The target was an NAD(P)-binding protein from Agaricomycetes.

Target sequence: MASPNLAIPSLFNVKGKIVLVTGGSSGIGKMIAGGFAQNGAKVYIASRKESQLKEAVAELSKDATGSVHYIVANVGVSTFL

Starting antibody Fv, with the heavy chain (HC) and light chain (LC) each numbered sequentially: VH: QVQLVQSGAEVKKPGSSVKVSCKASGGTYPINVYSWVRQAPGQGLEWMGWILSVFGIPNYAQKFQGRVIITADESSNTAYMELNSLKSEDTAVYYCAKAMNPGDDESINLFSIALGIWGQGTMVTVSS VL: DIVLTQTPLSLPVSLGDQASISCRSSQSVLDDDGDTYVHWYLQKPGQSPKLLIYKTSERASGVPDRFSGSGSGTDFTLKISRVEAEDLGVYFCSQVSSDTNITFGAGTKLELK

The two are predicted to dock like this:
């Protein structure tokens, strides 16, 4: 099943940027991570549950033009550039 | 295949500071965690802190909070440990060690860090 | 903070003996999946420590199968089925707290009788 197309117009170019999305294994965080990954960013998602992170990385990587990696950690909700 | 090479031995006076470097070579992973561990002569291992280098996020042992600064330069694959206000009991070999990235190299679990690769150690002597 | 108690502190052996080293944690540190982990390191004389066993029972690359790790909760054990000369040195266990702090045991010196 293909991920939704979350391409960002050129005005907000994130290609090559390093992005950390806390809570990015589900919900709105996962959609945000997908958007950055589909637009060429190196995306890192972080949450407490490794099984959820593995699943999300596998899914988000299918349509990524950048890359997706995970960190198991205690995290709050935030996005870094 | 990754190797960690540390800066050379140092002799310091009490009250001064030391900064030890740790350069990773032979390839790196997308996520790297470097720990600093020291060993006083004839003693065991004492963890000082780690750094998640891609984001420059450190975590310090409470004993060293306020005296230690751990940093990383991602462009040169180098981590640093600076210890301030040195005392004679800080005389030790200081090791850097890189967390193991088991499996696919795309991840790390900060709740189960295992130190898979160790530098050669840096002797720091604090003499009065 | 976690305290890891290793016993014995010194373990004299003859080559070919079985050796057993204990690591006891002051508290049960569970990850979100309910697992607890201890890692084991060997420091040979004059050398840096080397990872021997990770996640309680997994041998690091190049570690002979005479080394085995086991345990759960607060009690963990490293066993060597037949001690060889290259196994002599100091063994350290370690554990990671819920604050991601690393703690080491005091070490067990494996030495010849």
């Amino acid at each position: 099943m293909a991920s939704p197309n979350l391409a960002i117009p050129s005005l907000f170019n994130v290609k090559g940027k390093i992005v950390l999305v806390t809570g990015g294994s589900s919900g709105i965080g996962k959609m945000i991570a997908g958007g950055f990954a589909q637009n060429g960013a190196k995306v890192y998602i972080a949450s407490r549950k490794e099984s959820q992170l593995k699943e999300a990385v596998a899914e988000l990587s299918k349509d990524a033009t950048g890359s997706v990696h995970y960190i198991v950690a205690n995290v709050g909700v935030s996005t870094f550039l | 295949q990754v190797q960690l090479v540390q800066s050379g031995a140092e002799v310091k006076k009490p009250g001064s500071s030391v900064k030890v470097s740790c350069k990773a070579s032979g390839g790196t992973y997308p996520i790297n965690v470097y720990s600093w561990v020291r060993q006083a002569p004839g003693q065991g291992l004492e963890w000082m802190g780690w750094i998640l280098s891609v984001f420059g996020i450190p975590n310090y042992a409470q004993k060293f909070q306020g005296r230690v600064i751990i940093t990383a330069d991602e462009s040169s694959n180098t981590a640093y440990m600076e210890l301030n206000s040195l005392k004679s009991e800080d005389t030790a070999v200081y090791y850097c060690a890189k967390a193991m990235n088991p499996g696919d190299d795309e991840s790390i679990n900060l709740f189960s860090i295992a130190l898979g690769i160790w530098g050669q150690g840096t002797m720091v002597t604090v003499s009065s | 903070d976690i305290v890891l108690t290793q016993t014995p502190l010194s373990l004299p052996v003859s080559l070919g003996d079985q050796a057993s080293i204990s690591c006891r944690s002051s508290q049960s540190v569970l990850d979100d999946d309910g697992d607890t982990y201890v890692h084991w390191y060997l420091q040979k004389p004059g050398q840096s420590p080397k990872l021997l066993i990770y996640k309680t029972s997994e041998r690091a690359s190049g570690v002979p199968d005479r080394f085995s790790g086991s345990g759960s909760g607060t009690d963990f054990t490293l066993k060597i089925s037949r001690v060889e000369a290259e196994d002599l040195g100091v063994y350290f266990c370690s554990q990671v707290s819920s604050d991601t702090n690393i703690t080491f045991g005091a070490g067990t010196k494996l030495e010849l009788k």

Every structure and binding outcome described here was computed, and none rests on an experimental measurement.

## Candidate 1

HC Phe55Ile with HC Asn109Phe was predicted to weaken binding greatly, and no reliable pose emerged. In the starting design, which remained the baseline, HC Phe55 of CDR-H2 lay against target strand residues Ile18, Leu20 and Tyr44. HC Asn109 of CDR-H3 touched target Val72 and hydrogen-bonded to Glu50. Isoleucine offers less surface than an aromatic ring, and phenylalanine lacks asparagine's amide, so either change could have been responsible.

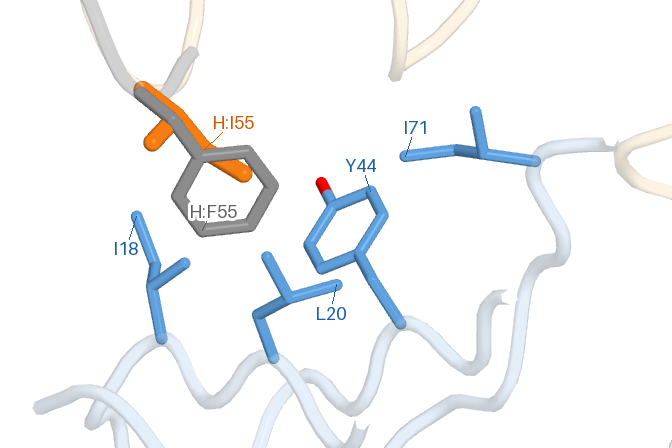
HC Phe55Ile, overlaid on the earlier pose, near target Ile18, Leu20, Tyr44 and Ile71, with the old side chain gray, the new one orange and target residues blue. Here and below, any dashes link polar atoms that lie close in one sampled model; the text follows the consensus of the predictions, so the two can differ.

## Candidate 2

HC Leu110Gly alone made a far poorer predicted binder, which could not be placed with confidence. The leucine had rested on target Ile71 while its backbone hydrogen-bonded to that of Val72. Glycine removes the hydrophobic side chain and loosens the main chain, which probably undermined both interactions.

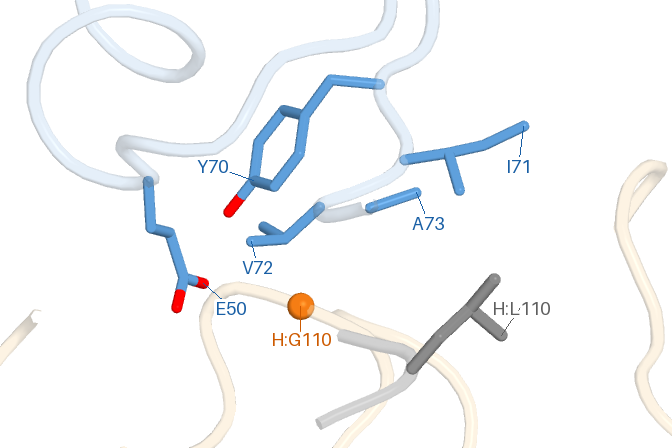
HC Leu110Gly, overlaid on the earlier pose, near target Ile71, Val72 and Ala73.

## Candidate 3

The calculation favored HC Pro58Val with HC Glu106Ser. HC Glu106 had only grazed target His69 and Tyr70, whereas the serine settled against His69 and made a backbone hydrogen bond with Tyr70, although HC Ile31 lost contact with target Ile71. A smaller residue may have let CDR-H3 approach the strand more closely. HC position 58 made no steady contact before or after, but an indirect contribution could not be excluded. Both mutations entered the baseline.

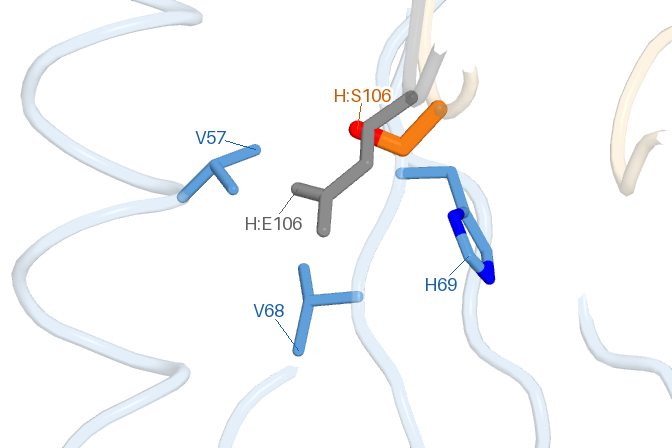
HC Glu106Ser beside target Val57, Val68 and His69.

## Candidate 4

Combining HC Asn109His and LC Asp32Gln was predicted to diminish binding sharply. The histidine preserved the hydrogen bond to target Glu50 and the contact with Val72. In CDR-L1, the neutral glutamine still touched target Arg48 but gave up the aspartate's salt bridge to it and its contact with Lys49. HC Ser106 also left target His69. Losing a negative charge beside two basic residues was a plausible cost, though the bulkier histidine may have contributed.

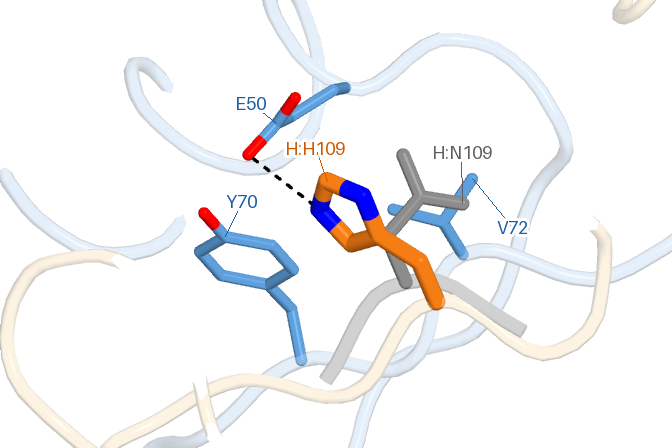
HC Asn109His with target Glu50, Tyr70 and Val72.

## Candidate 5

LC Thr100His gave a better predicted binder and became the baseline. The threonine in CDR-L3 had made no lasting contact, but histidine reached target loop residues Ala73 and Asn74 and hydrogen-bonded to the Asn74 backbone. Its longer, polar ring apparently suited this loop. Other contacts appeared too, between HC Phe55 and target Val19, HC Ile57 and target Phe80, and HC Leu110 and target Ala73. The gain came despite loss of the salt bridge from LC Asp32 to target Arg48.

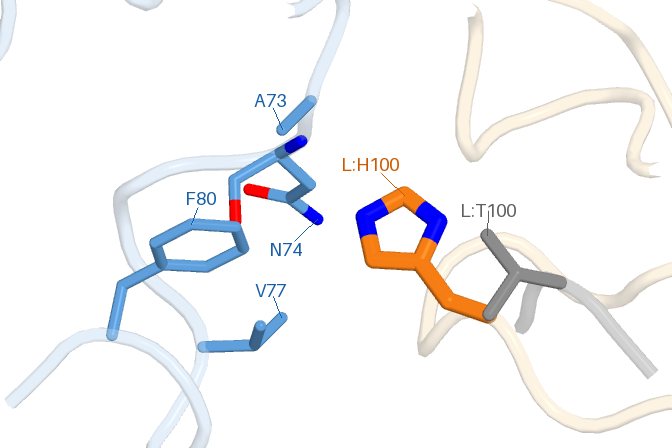
LC Thr100His with target Ala73, Asn74, Val77 and Phe80.

## Candidate 6

HC Ser107Tyr with HC Leu110Pro was strongly disfavored by the calculation, leaving the binding mode uncertain. HC Ser107 had touched target Tyr70, and HC Leu110 now contacted target Ile71, Ala73 and Phe80 besides pairing with the Val72 backbone. Proline has no backbone NH to donate and fits poorly into strand pairing, while tyrosine may have crowded the serine's site. Their effects could not be separated.

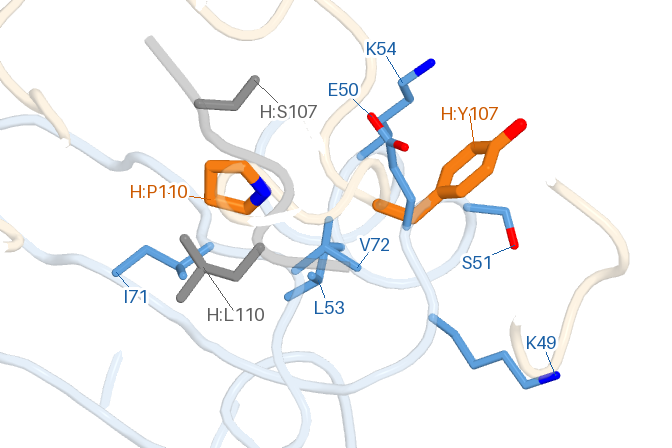
HC Leu110Pro and HC Ser107Tyr, overlaid on the earlier pose, near target Glu50, Lys54, Ile71 and Val72.

## Candidate 7

Predicted binding weakened markedly with HC Asn109Gly and LC Asp32Arg. Glycine lost the hydrogen bond to target Glu50 and scarcely reached Val72, while the arginine touched target Lys49 instead of Arg48. The pose shifted, and HC Pro30 lost its hold on target Tyr44 and His69. A more flexible CDR-H3 and a positive charge beside a basic loop were both possible causes.

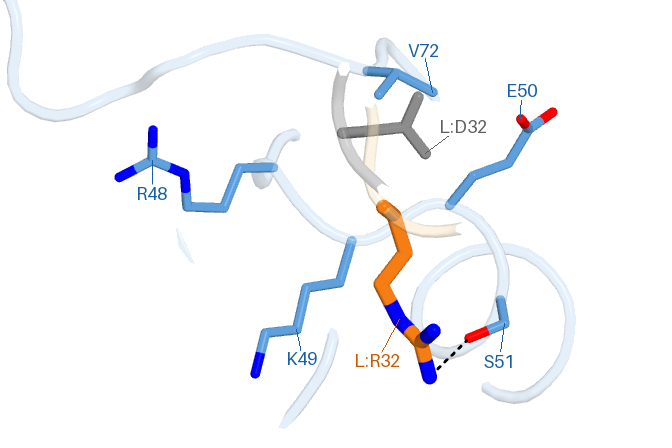
LC Asp32Arg near target Arg48, Lys49 and Glu50.

## Candidate 8

HC Leu52Tyr together with HC Leu110Trp produced a much poorer predicted binder. The tyrosine pressed on target Ile71, which HC Leu52 had only brushed. Tryptophan kept the backbone bond to target Val72 and touched Val72 and Ala73, but lost Ile71 and Phe80. Although HC Phe55 gained target Ile71 and HC Asp104 gained target His69, CDR-H1 residues HC Pro30 and HC Ile31 came away from target Tyr44. The added bulk seemed to rearrange the interface at the expense of existing contacts.

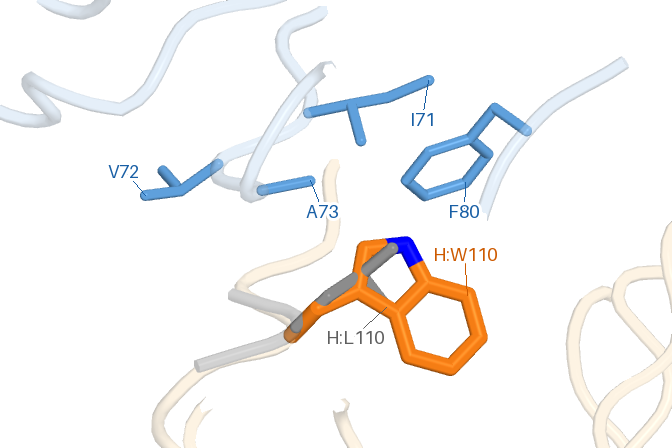
HC Leu110Trp with target Ile71, Val72, Ala73 and Phe80.

## Candidate 9

The pair HC Phe55Tyr and HC Leu110Val was predicted to diminish binding severely and yielded no dependable pose. Tyrosine added a hydroxyl to the ring that had covered target Ile18, Val19, Leu20 and Tyr44. Valine, shorter than leucine, may have failed to span target Ile71, Ala73 and Phe80. This candidate alone could not show which mattered.

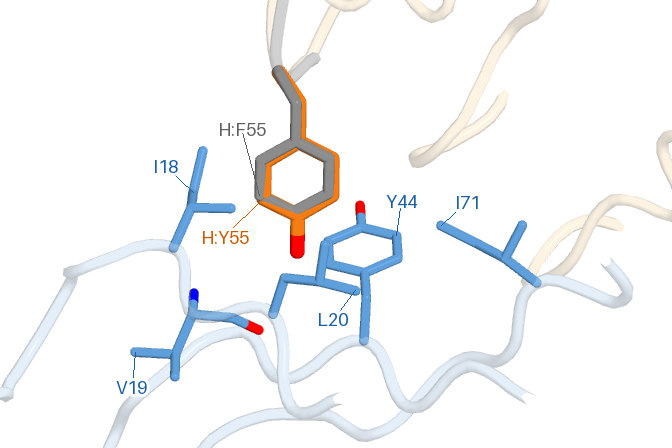
HC Phe55Tyr near target Ile18, Val19, Leu20 and Tyr44.

## Candidate 10

HC Phe111Tyr left predicted binding essentially unchanged and was not retained. The CDR-H3 ring stayed on target Val72, Ala73 and Asn74, gaining a hydrogen bond to the Asn74 backbone but losing contact with Arg48. This site appeared to accept either aromatic residue.

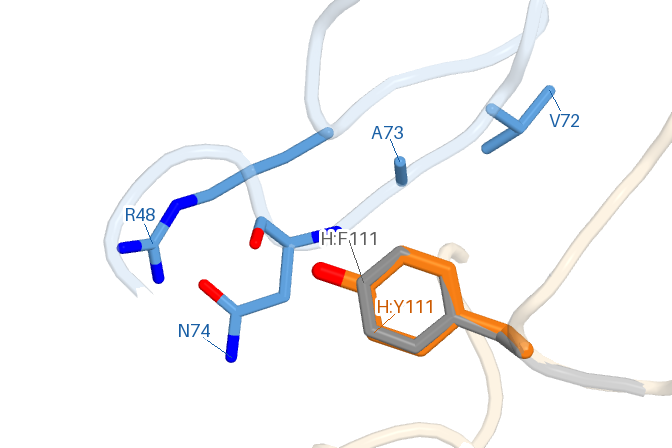
HC Phe111Tyr with target Arg48, Val72, Ala73 and Asn74.

## Candidate 11

On its own, HC Phe55Tyr was heavily disfavored by the calculation. Tyrosine kept the contacts with target Ile18, Val19, Leu20 and Tyr44 and even added hydrogen bonds to the backbone of Val19 and Leu20, so the contacts did not explain the result. Burying a hydroxyl in this hydrophobic patch may have cost more than those bonds returned. This mutation could have sufficed for the drop in candidate 9, leaving the valine's effect unknown.

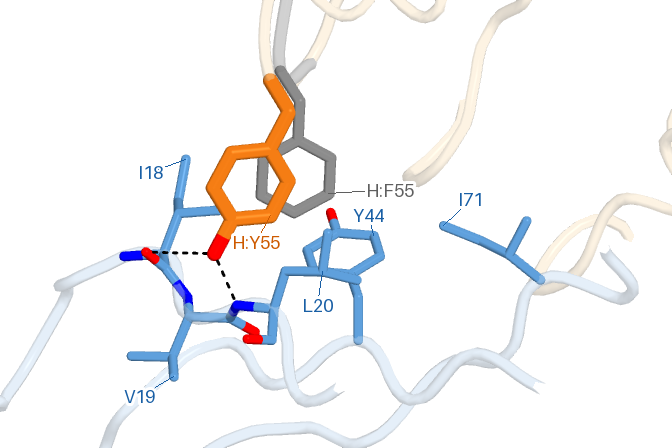
HC Phe55Tyr against target Ile18, Val19, Leu20 and Tyr44.

## Candidate 12

HC Asp105Thr made no appreciable difference to predicted binding, and the baseline stood. Neither residue held a steady contact with the target, which suggested that the negative charge at this CDR-H3 position contributed little.

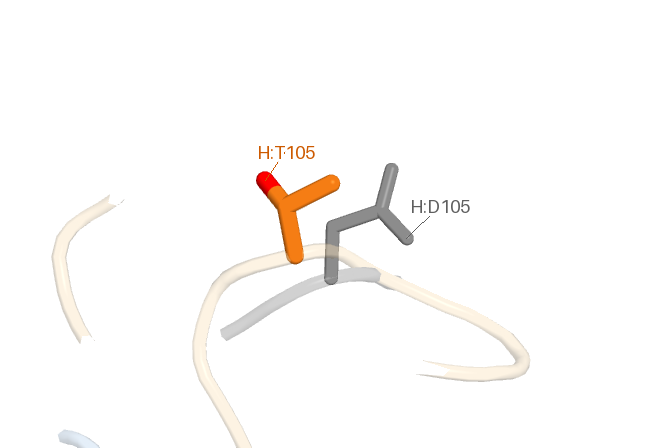
HC Asp105Thr, with no target residue close enough to be drawn.

## Candidate 13

With HC Phe55Ile and HC Leu110Tyr, the Fv was a far poorer predicted binder and had no trustworthy pose. The mutations took away the ring over target Ile18 and Leu20 and introduced a larger, partly polar one where leucine had met target Ile71, Ala73 and Phe80. Both residues were still largely hydrophobic, suggesting that shape mattered at one or both sites.

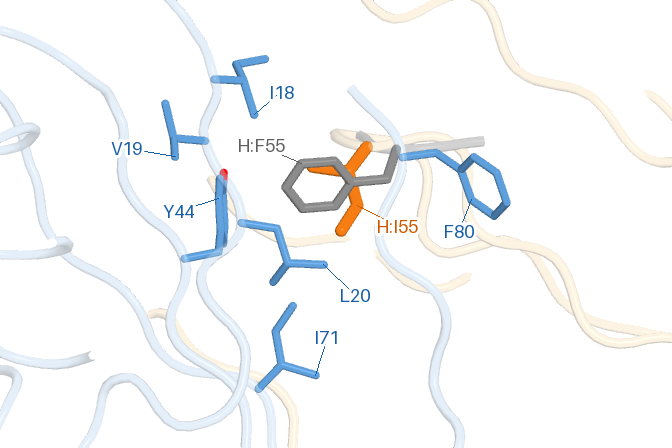
HC Phe55Ile near target Ile18, Val19, Leu20 and Tyr44.

## Candidate 14

HC Pro30Asp with HC Ser106Gly was predicted to boost binding. The proline had touched target His69 and made a backbone hydrogen bond to Tyr44; aspartate instead lay against target Ile18 and formed a salt bridge with Lys42. Glycine gave up the serine's contact with target His69 and only skimmed Tyr44. Meanwhile, HC Ile31 regained target Ile71 and HC Ser107 hydrogen-bonded to the target Tyr70 backbone, although HC Asn109 lost its bond to target Glu50. The new charge pair and extra room for CDR-H3 may each have helped, and both mutations joined the baseline.

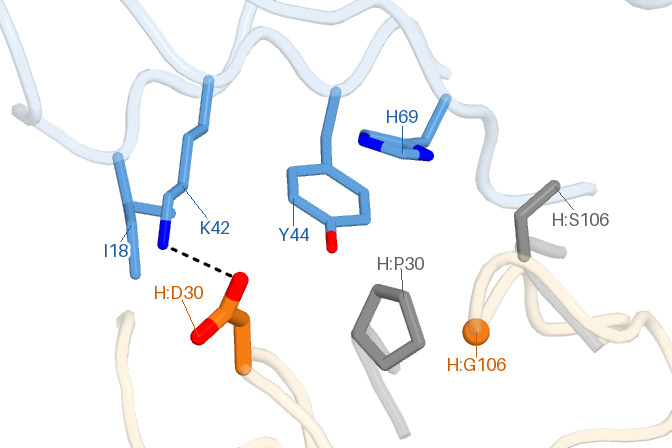
HC Pro30Asp and HC Ser106Gly with target Ile18, Lys42, Tyr44 and His69.

## Candidate 15

HC Asp30Gly combined with HC Leu110Trp was predicted to weaken binding drastically, and the complex could not be modelled reliably. Glycine removed the carboxylate that had paired with target Lys42, while tryptophan again put a large ring in the leucine's place beside target Ile71, Ala73 and Phe80. Either could have disrupted the interface.

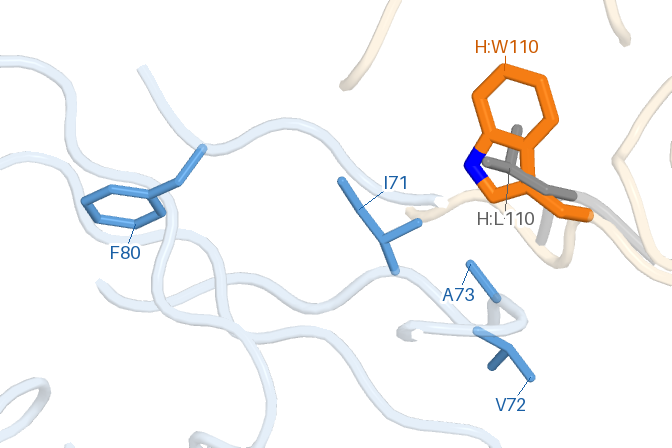
HC Leu110Trp near target Ile71, Val72, Ala73 and Phe80.

## Candidate 16

The calculation strongly disfavored HC Leu110Trp with HC Phe111Leu. This time tryptophan retained the contacts of the leucine it replaced, but HC Leu111 reached only target Val72 and Ala73, losing Asn74. Farther away, HC Ile31 left target Ile71, HC Phe55 left target Tyr44, and HC Asn59 lost a hydrogen bond to target Thr79. The bulky indole may have displaced neighboring loops, though loss of the phenylalanine ring could also have counted.

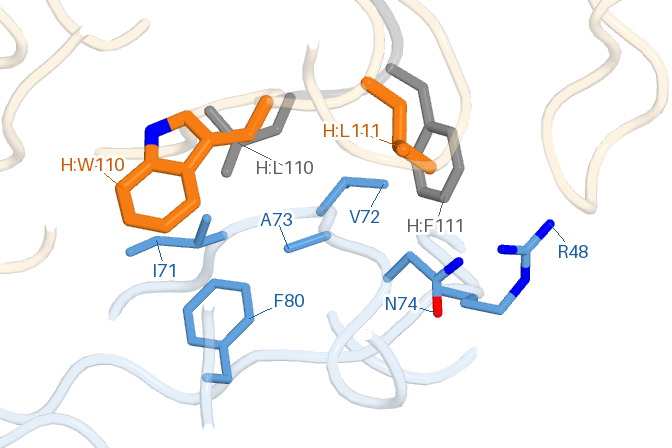
HC Leu110Trp and HC Phe111Leu with target Ile71, Val72, Ala73, Asn74 and Phe80.

## Candidate 17

LC Asp33Gly was neither favored nor disfavored by the calculation and was not carried forward. It removed a negative charge near target Glu50, leaving no steady contact at that position, and LC Asp32 recovered its salt bridge with target Arg48. These apparent gains had little effect, perhaps because water screens charges at an interface edge.

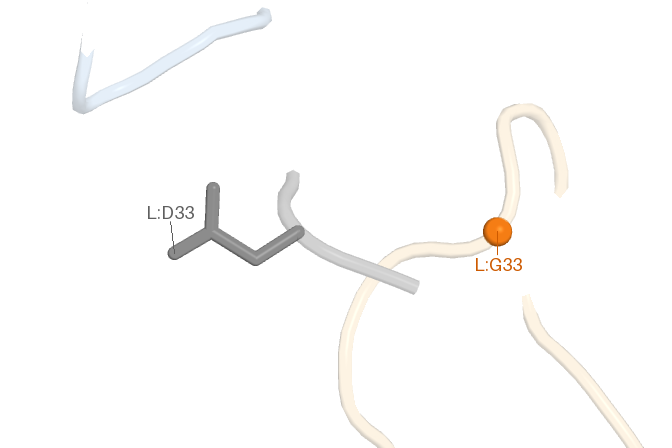
LC Asp33Gly, with the old binder overlaid on the new pose and no target residue close enough to be drawn.

## Candidate 18

HC Phe111Tyr, made on the newer baseline, was about as good a predicted binder as its parent and was not kept. The ring again lay on target Val72, Ala73 and Asn74 and added a hydrogen bond to the Asn74 backbone, while LC Asp32 touched target Arg48. As in candidate 10, the extra bond brought no clear benefit.

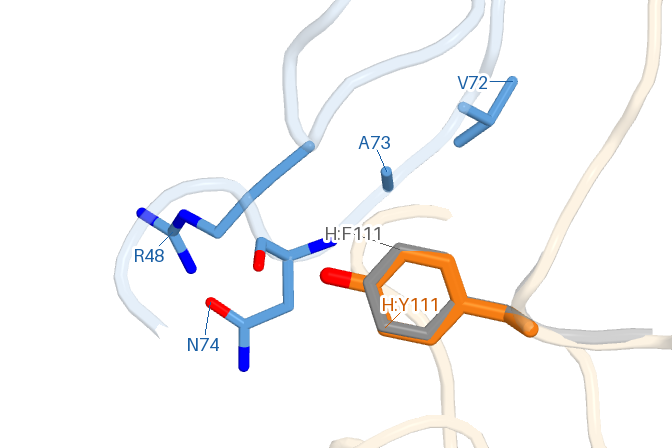
HC Phe111Tyr beside target Arg48, Val72, Ala73 and Asn74.

## The final design

Candidate 14 was the best overall, a far better predicted binder than the starting Fv, with a confidently modelled interface. It carried HC Pro30Asp, HC Pro58Val, HC Glu106Gly (by way of serine) and LC Thr100His.

Final sequence: VH: QVQLVQSGAEVKKPGSSVKVSCKASGGTYDINVYSWVRQAPGQGLEWMGWILSVFGIVNYAQKFQGRVIITADESSNTAYMELNSLKSEDTAVYYCAKAMNPGDDGSINLFSIALGIWGQGTMVTVSS VL: DIVLTQTPLSLPVSLGDQASISCRSSQSVLDDDGDTYVHWYLQKPGQSPKLLIYKTSERASGVPDRFSGSGSGTDFTLKISRVEAEDLGVYFCSQVSSDHNITFGAGTKLELK

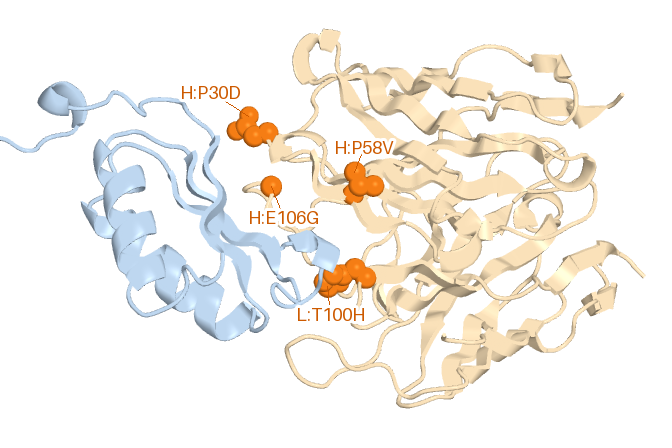
The final complex, with the target pale blue, the binder pale orange and side chains that differ from the start shown as orange spheres.

The predictions favored a CDR-H3 that paired with the target backbone at Tyr70 and Val72 through HC Ile108 and HC Leu110, together with well-fitted hydrophobic side chains. Leucine at HC 110 covered target Ile71, Ala73 and Phe80, and phenylalanine at HC 55 covered target Ile18, Val19, Leu20 and Tyr44. At HC 111, phenylalanine and tyrosine served about equally against target Val72, Ala73 and Asn74.

Around this core, the calculation favored histidine at LC 100, reaching the target Asn74 backbone. It also favored an aspartate at HC 30 facing target Lys42, a small residue at HC 106 and valine at HC 58, although these were introduced only in pairs. Removing the charge at HC 105 or LC 33 mattered little.

The clearest changes to avoid were glycine at HC 110 and tyrosine at HC 55, each strongly disfavored alone. Every other replacement at those positions, and every change to HC Asn109 or LC Asp32, was also disfavored, but always alongside another mutation. An added hydrogen bond or salt bridge did not by itself ensure a better predicted binder; the favored candidates made new contacts while keeping the hydrophobic core and its backbone pairing intact.